# Fitting a minibinder to the sheet of a DUF3224 protein

An exposed β-sheet poses a mixed chemical problem: a binder has to cover nonpolar side chains while leaving their polar and charged neighbours with partners or with water. Here the sheet belongs to a bacterial DUF3224 domain-containing protein, and the binder is an 87-residue minibinder. All structures and binding changes are computed, not measured.

Target sequence: MAGKQIGEFSLKFTTLISSPGPAGDVHRQVIWEGTSTGFGTVFTTTTYSGGSKSGTFSETGTAFLDNGGFLHAIGQGTYESTGTHRWHTTGFLQLSDGRRICHEGDIDLAERSWKGKVFEMS

Starting binder: MKTKTLRLRITAVAKNEYDTMVVLALRDDDGNTYSLAFMRDLKTGEIDAMIMGTSPSSDPSVRLKRVVSVTVDPDDPDIIYVEYEED

Predicted structure:
Amino acid sequence: MAGKQIGEFSLKFTTLISSPGPAGDVHRQVIWEGTSTGFGTVFTTTTYSGGSKSGTFSETGTAFLDNGGFLHAIGQGTYESTGTHRWHTTGFLQLSDGRRICHEGDIDLAERSWKGKVFEMS
Amino acid sequence: MKTKTLRLRITAVAKNEYDTMVVLALRDDDGNTYSLAFMRDLKTGEIDAMIMGTSPSSDPSVRLKRVVSVTVDPDDPDIIYVEYEED
């Protein structure tokens, strides 16, 4: 079986920042906030590079755990269009406790949402 | 161990500034998309790679599979052959 599903996530954003990218393109930066099973309250920042059809993103985030601790995550991912202002995403994260996870989700601009599943990498 | 091989076109590459991860966006001839990550394990220093189908039409069996080898097509440098473990 491909990597074990360990949870789900549900995030929202309020602000998108457009900034110049290193190749003269425009990067979009979004701060997502919400929850992820087993990770508590999550704030993660993504920076997207690419067009409306497909591209990549970097991700840096913090999970505020239910037990009072927190974890940091750094990662990379890809996105592709599934319709007008909707994208499917796959991300790979390395956590500060040494775990590696993959997440797969969908972004819906009209809802300002990013929701999906989290998998432990084996 | 059984493996399968995919013939994929590289459509995007991203590397983090710490050289611990490189991700490739990939597409096959049928339009299915995949994400391949080369990752350095922060505790052991070893590098491994995983591939994941990412489109609705992707083969659902290509879910977080360990990559055994990546070979560049001799005639087209944008084409790679990704061999992955079935299980």

Each variant is made from the running best, initially the starting binder. Target residues are labelled as such, and all others are the binder's.

## The sheet face and its rim

Suppose someone puts valine in place of Leu64, which lies against target Gly3, Cys102 and Phe119, and leucine in place of Lys65, which has no steady contact. Would that be an upgrade?

Result: No, a predicted downgrade. Valine keeps the same partners and Leu65 finds none, so the contacts leave the decline unexplained.

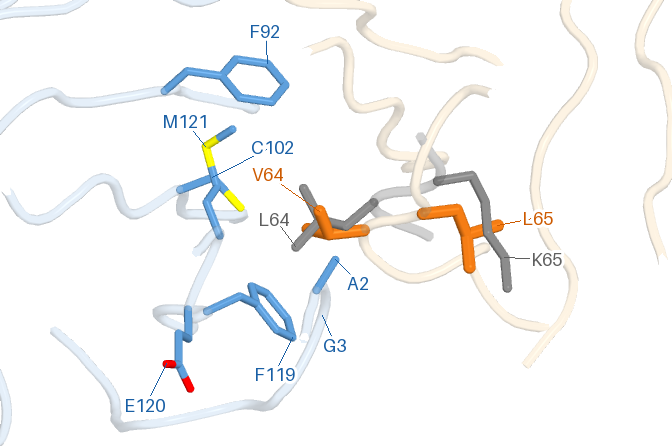
Valine in place of Leu64 and leucine in place of Lys65 near target Cys102 and Phe119, with old side chains gray, new ones orange and target residues blue. Throughout, dashed lines are the polar contacts of just the one model drawn; some don't hold up in repeat predictions, and the text doesn't count them.

Ser35 hydrogen-bonds to target Thr78 and touches target Thr90 and Phe92, while Thr54 grazes target Glu80, His88 and Thr90. Is binding up, down or flat with leucine in place of Ser35 and tyrosine in place of Thr54?

Result: Predicted to be far down, with no reliable bound arrangement. The larger side chains may not fit, and leucine cannot make serine's hydrogen bond.

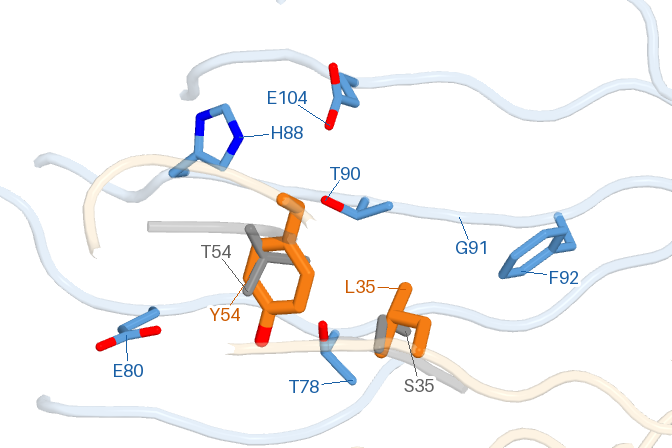
Leucine in place of Ser35 and tyrosine in place of Thr54 near target Thr78, Glu80 and Thr90.

Arg40's backbone and Leu42 meet target Gln94, and Leu64 meets target Cys102. Is a variant with isoleucine in place of Arg40, aspartate in place of Leu42 and tyrosine in place of Leu64 an improvement or a regression?

Result: A large predicted regression. The binder's placement becomes uncertain, perhaps because of the altered charges or the bulky ring.

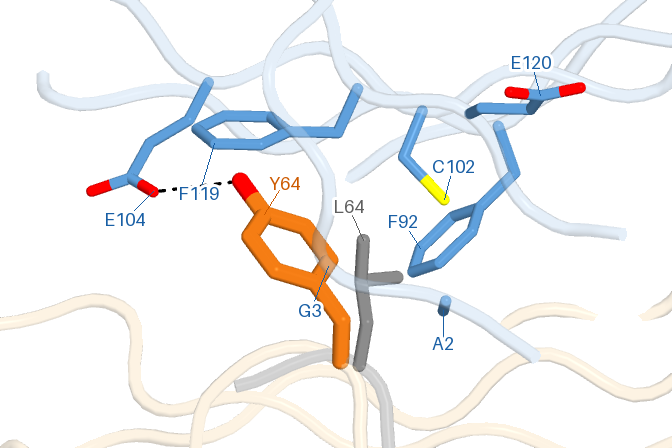
Tyrosine in place of Leu64 near target Gly3, Cys102 and Phe119.

Ala12 grazes target Thr56, Ala37 touches target Phe92, and Leu64 touches target Cys102 and Phe119. Do serine in place of Ala12, phenylalanine in place of Ala37 and glutamine in place of Leu64 make a better or worse binder?

Result: A worse binder, as modelled. Phe37 adds contact with target Gly77 and Gly91, but Ser35 loses its packing. Gln64 bonds to the backbone of target Gly3 while leaving target Cys102 and Phe119. Central crowding or lost nonpolar contact could be responsible.

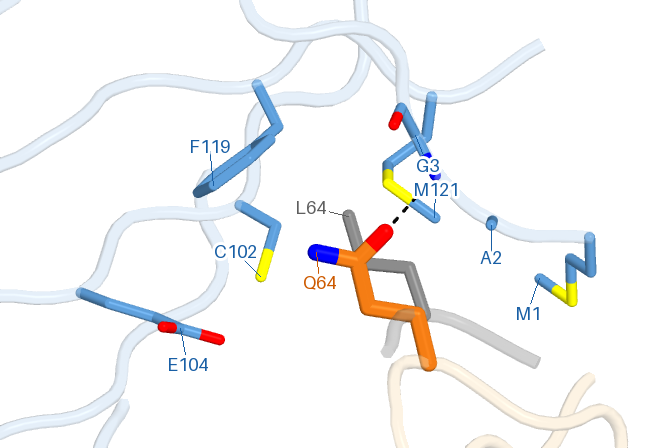
Glutamine in place of Leu64 near target Ala2, Gly3 and Met121.

Leu42 rests on target Gln94, and Met52 on target Thr90, Cys102 and Glu104. Are serine in place of Leu42 and threonine in place of Met52 predicted to strengthen or weaken binding?

Result: Neither; predicted binding stays about the same, and the edits are dropped. Ser42 loses contact and Thr52 only brushes the target, suggesting that neither original side chain is essential.

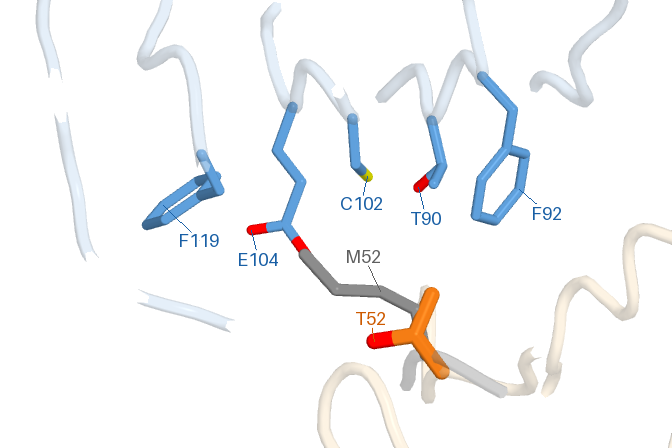
Threonine in place of Met52 near target Thr90, Phe92 and Glu104.

Met21 covers target Gly75, Gln76, Phe92 and Gln94, Arg63 forms a salt bridge with target Glu104, and Arg66 has no steady partner. Is affinity gained or lost with tyrosine in place of Met21, leucine in place of Arg63 and histidine in place of Arg66?

Result: Much predicted affinity is lost, and no dependable complex emerges. Removing the salt bridge and replacing a flexible chain with a rigid ring are both plausible causes.

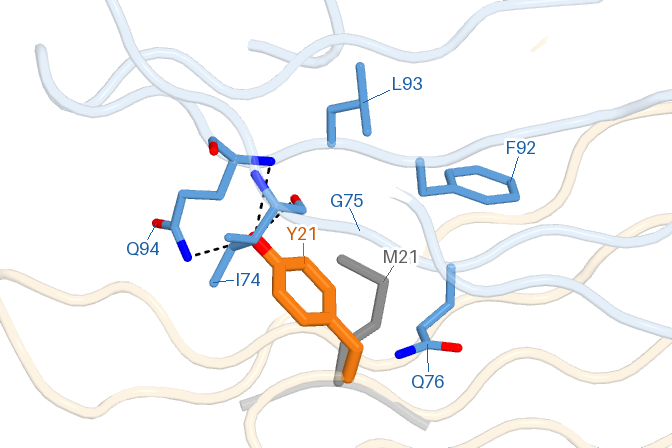
Tyrosine in place of Met21 near target Gln76, Phe92 and Gln94.

## The central strands and adjoining loops

Suppose someone puts phenylalanine in place of Tyr18, proline in place of Asp19 and glycine in place of Ser55, all loop positions without steady contacts. Would that be an upgrade?

Result: No, more of a wash in the prediction, so the running best stands. Pro19 reaches target Ile74 and Gln94, and Gly55's backbone bonds to target His88. Met21 meanwhile leaves target Gln94, which may offset these additions.

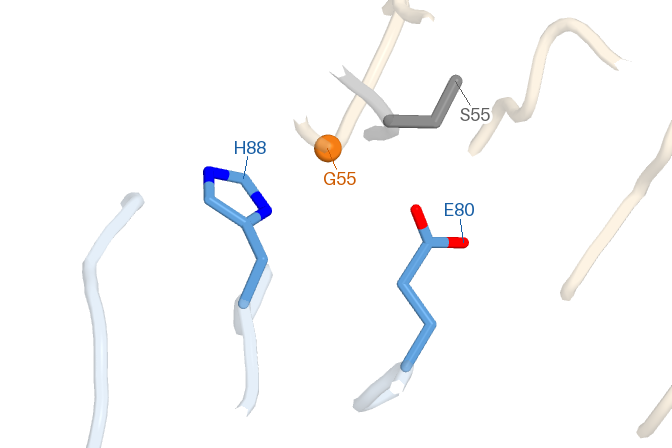
Glycine in place of Ser55 near target Glu80 and His88.

Met21 spans target Gln76, Phe92 and Gln94, and Ala25 touches target Thr78. Is binding up, down or flat with isoleucine in place of Met21 and threonine in place of Ala25?

Result: Predicted to be down. Both positions keep their partners, but Thr33 and Ser35 lose their hydrogen bonds to target Glu80 and Thr78. Threonine's extra bulk may disturb this polar patch, although it is not tested alone.

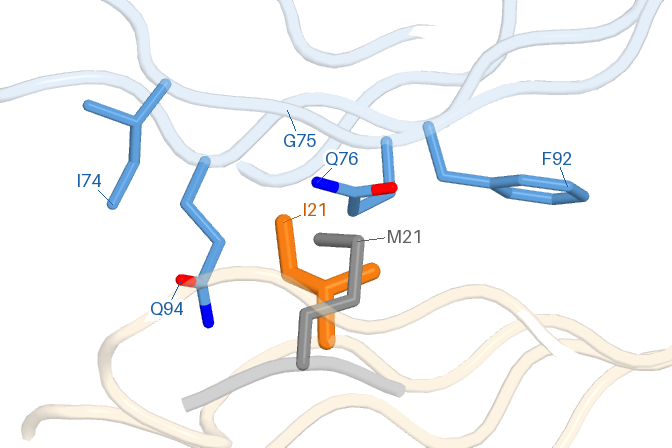
Isoleucine in place of Met21 near target Gly75, Gln76 and Phe92.

Ala37 sits against target Phe92, and Met50 against target Met121. Is a variant with arginine in place of Ala37 and serine in place of Met50 an improvement or a regression?

Result: A severe computed regression, with no trustworthy placement. Arginine probably forces bulk and charge against the aromatic ring, while serine offers little nonpolar surface.

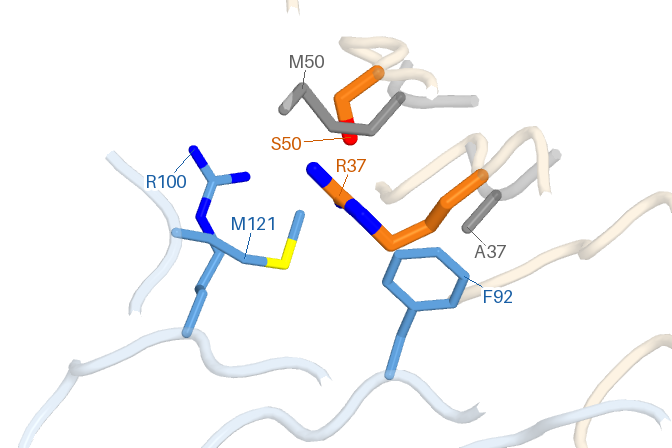
Arginine in place of Ala37 and serine in place of Met50 near target Phe92, Arg100 and Met121.

Val23 and Ala37 both contact target Phe92, and Leu42 contacts target Gln94. Do leucine in place of Val23, aspartate in place of Ala37 and histidine in place of Leu42 make a better or worse binder?

Result: A far worse binder is predicted, and its position is unresolved. Burying aspartate's charge is a likely cost, though the other edits may contribute.

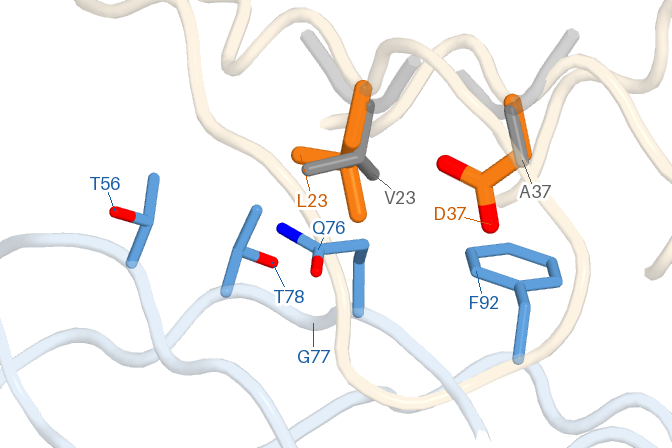
Leucine in place of Val23 and aspartate in place of Ala37, laid onto the earlier design's pose near target Thr78 and Phe92.

Val23 touches target Gln76, Thr78 and Phe92, and Leu42 touches target Gln94. Are alanine in place of Val23 and isoleucine in place of Leu42 predicted to strengthen or weaken binding?

Result: Predicted to weaken it, leaving the bound geometry uncertain. Since position 42 accepts serine in an earlier variant, losing valine's packing seems the likelier cause.

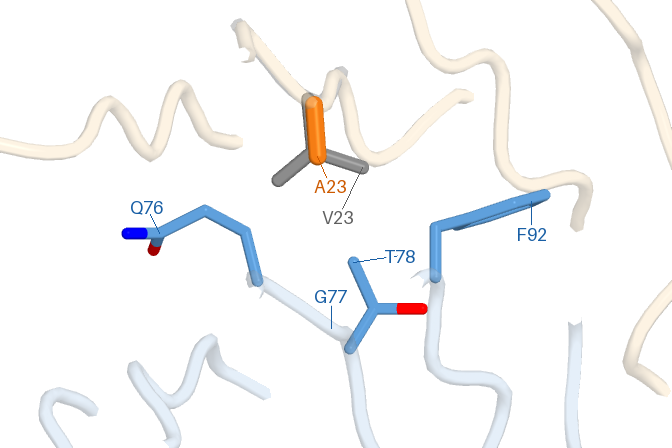
Alanine in place of Val23 near target Gln76, Thr78 and Phe92.

Ala14, on the first strand, touches target Thr56, and Met21 lies across target Gln76 and Phe92. Is affinity gained or lost with serine in place of Ala14 and isoleucine in place of Met21?

Result: Predicted affinity is gained, and this variant becomes the running best. Ser14 keeps alanine's contact and hydrogen-bonds to target Gln76, while Ile21 trades target Phe92 for target Ile74. Ile21 also appears in an earlier losing variant, so the new bond is an appealing explanation, but neither edit is isolated.

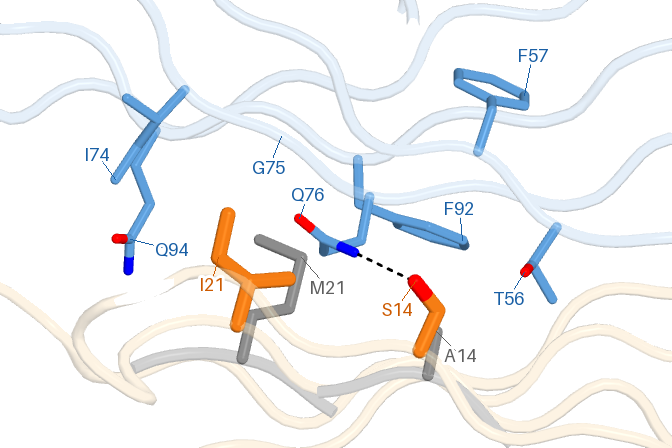
Serine in place of Ala14 and isoleucine in place of Met21 near target Thr56, Ile74 and Gln76.

## The target's chain ends and charged borders

Arg40's backbone bonds to target Gln94, Met50 touches target Met121, and Leu64 touches target Cys102. Suppose someone puts tyrosine in place of Arg40, glutamine in place of Met50 and tryptophan in place of Leu64. Would that be an upgrade?

Result: No, a steep predicted downgrade. Gln50 keeps its partner, but the backbone bond disappears. Trp64 spreads as far as target Thr90 and Phe92, and Met52 leaves target Cys102, so the large ring may disrupt the surrounding fit.

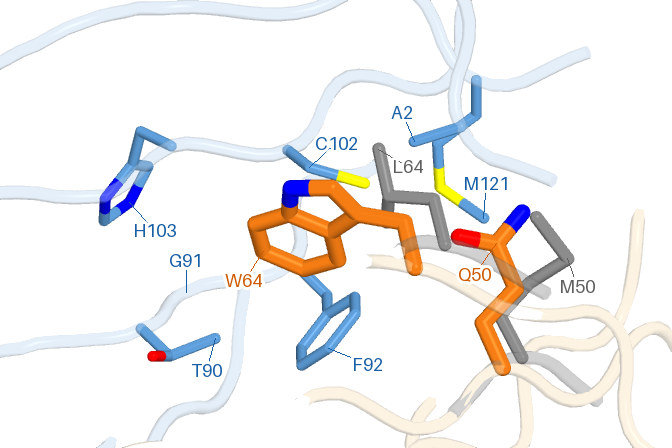
Tryptophan in place of Leu64 and glutamine in place of Met50 near target Phe92, Cys102 and Met121.

Thr20 hydrogen-bonds to target Gln94, Thr33 touches target Glu80, and Ser35 touches target Phe92. Is binding up, down or flat with serine in place of Thr20, asparagine in place of Thr33 and arginine in place of Ser35?

Result: Down, as computed. Arg35 bonds to target Thr78 and forms a salt bridge with target Glu80, but Ser20 loses the hydrogen bond and Asn33 loses contact. Those losses, or the cost of stripping water from arginine, may outweigh the gains.

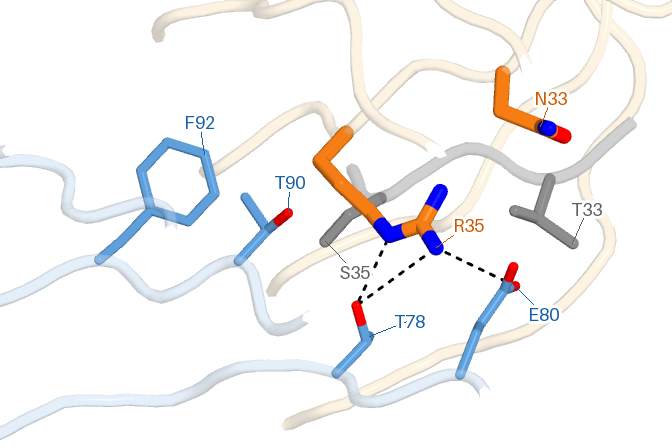
Arginine in place of Ser35 and asparagine in place of Thr33 near target Thr78 and Glu80.

Thr20 bonds to target Gln94, and Arg63 pairs with target Glu104. Is a variant with glycine in place of Thr20 and lysine in place of Arg63 an improvement or a regression?

Result: A predicted regression. Lysine preserves the salt bridge and Asp19 gains contacts, but Gly20 only skims target Gln94. Glycine may loosen the loop, or lysine may substitute imperfectly for arginine.

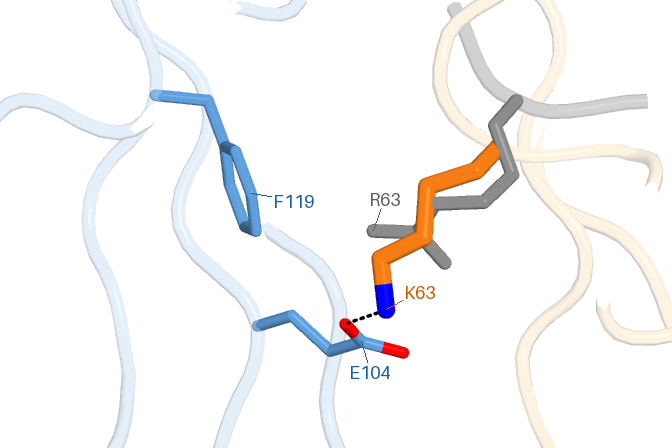
Lysine in place of Arg63 near target Glu104 and Phe119.

Tyr18 has no steady partner, Leu42 now only brushes target Gln94, and Met50 touches target Met121. Do glutamate in place of Tyr18, proline in place of Leu42 and tyrosine in place of Met50 make a better or worse binder?

Result: A better binder, as modelled, and all three edits join the running best. Tyr50 lies against target Ala2 and Met121 and hydrogen-bonds to target Arg100. Pro42 settles on target Gln94, while Glu18 stays free. Tyrosine's ring and hydroxyl plausibly suit this mixed patch, though the gain belongs to the combination.

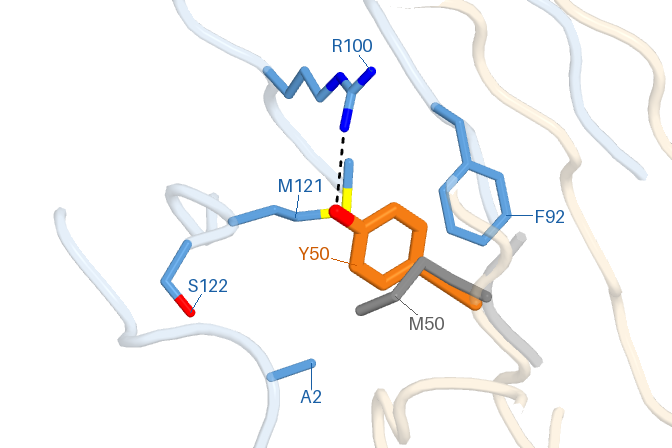
Tyrosine in place of Met50 near target Ala2, Arg100 and Met121.

Asp19 lacks steady contact, Asp41 grazes target Arg100, and Arg63 pairs with target Glu104. Are tyrosine in place of Asp19, asparagine in place of Asp41 and lysine in place of Arg63 predicted to strengthen or weaken binding?

Result: Predicted to weaken it greatly. Tyr19 stays free, Asn41 touches target Arg100 and the salt bridge survives, but Val23 and Ser35 lose packing against target Thr78. Removing negative charge near target Arg100 may matter, though the contacts hardly explain so large a drop.

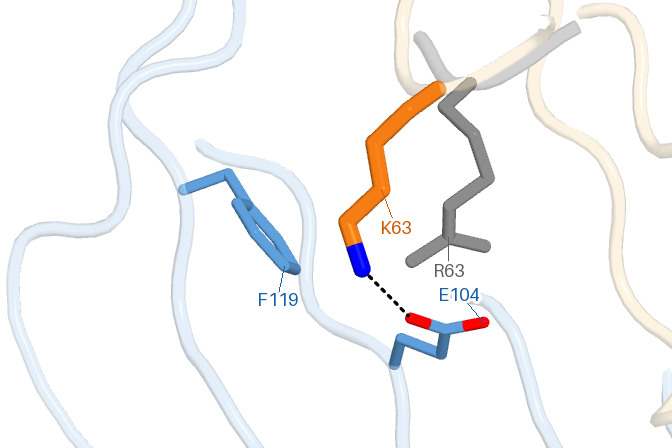
Lysine in place of Arg63 beside target Glu104 and Phe119.

Thr33 touches and hydrogen-bonds to target Glu80, Asp41 grazes target Arg100, and Lys65 skims target Met1 and Ala2. Is affinity gained or lost with serine in place of Thr33, asparagine in place of Asp41 and arginine in place of Lys65?

Result: Predicted affinity is lost. Ser33 keeps only the hydrogen bond, Arg65 has no steady contact, and Met39 and Tyr50 lose their bonds to target Arg100. Both variants carrying Asn41 decline, hinting that aspartate's charge is useful.

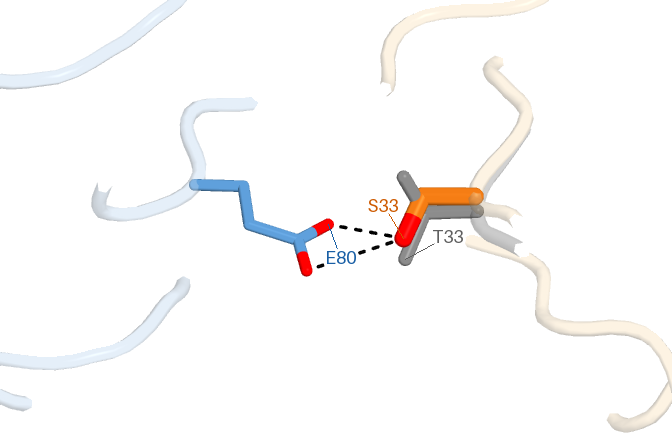
Serine in place of Thr33 near target Glu80.

## The whole interface

The overall best carries Ser14, Glu18, Ile21, Pro42 and Tyr50. Its interface is confidently modelled, and it is predicted to bind far better than the start.

Final binder: MKTKTLRLRITAVSKNEEDTIVVLALRDDDGNTYSLAFMRDPKTGEIDAYIMGTSPSSDPSVRLKRVVSVTVDPDDPDIIYVEYEED

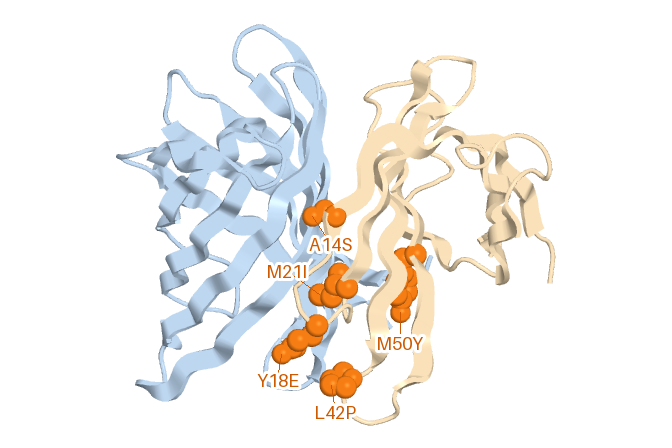
The final complex, with the target pale blue, the binder pale orange and side chains that differ from the start as orange spheres.

The predictions favor compact side chains over target Thr78, Thr90 and Phe92: nonpolar Val23, Ala25 and Ala37, with Ser35 supplying a hydroxyl. Around them they favor nonpolar cover, with Ile21 on target Ile74, Met39 on target Phe92 and Met121, and Leu64 on target Cys102 and Phe119.

At the borders they favor matched polar partners: Ser14 for target Gln76, Thr33 and Thr54 for target Glu80, Arg63 for target Glu104, and Asp48 and Tyr50 for target Arg100, with Asp41 nearby.

Because the edits come in groups, lessons about single positions remain inferences. The predictions favor avoiding bulk or charge at positions 35 and 37, aromatic rings at position 64 and a smaller residue at position 23, even where a replacement offers new contacts.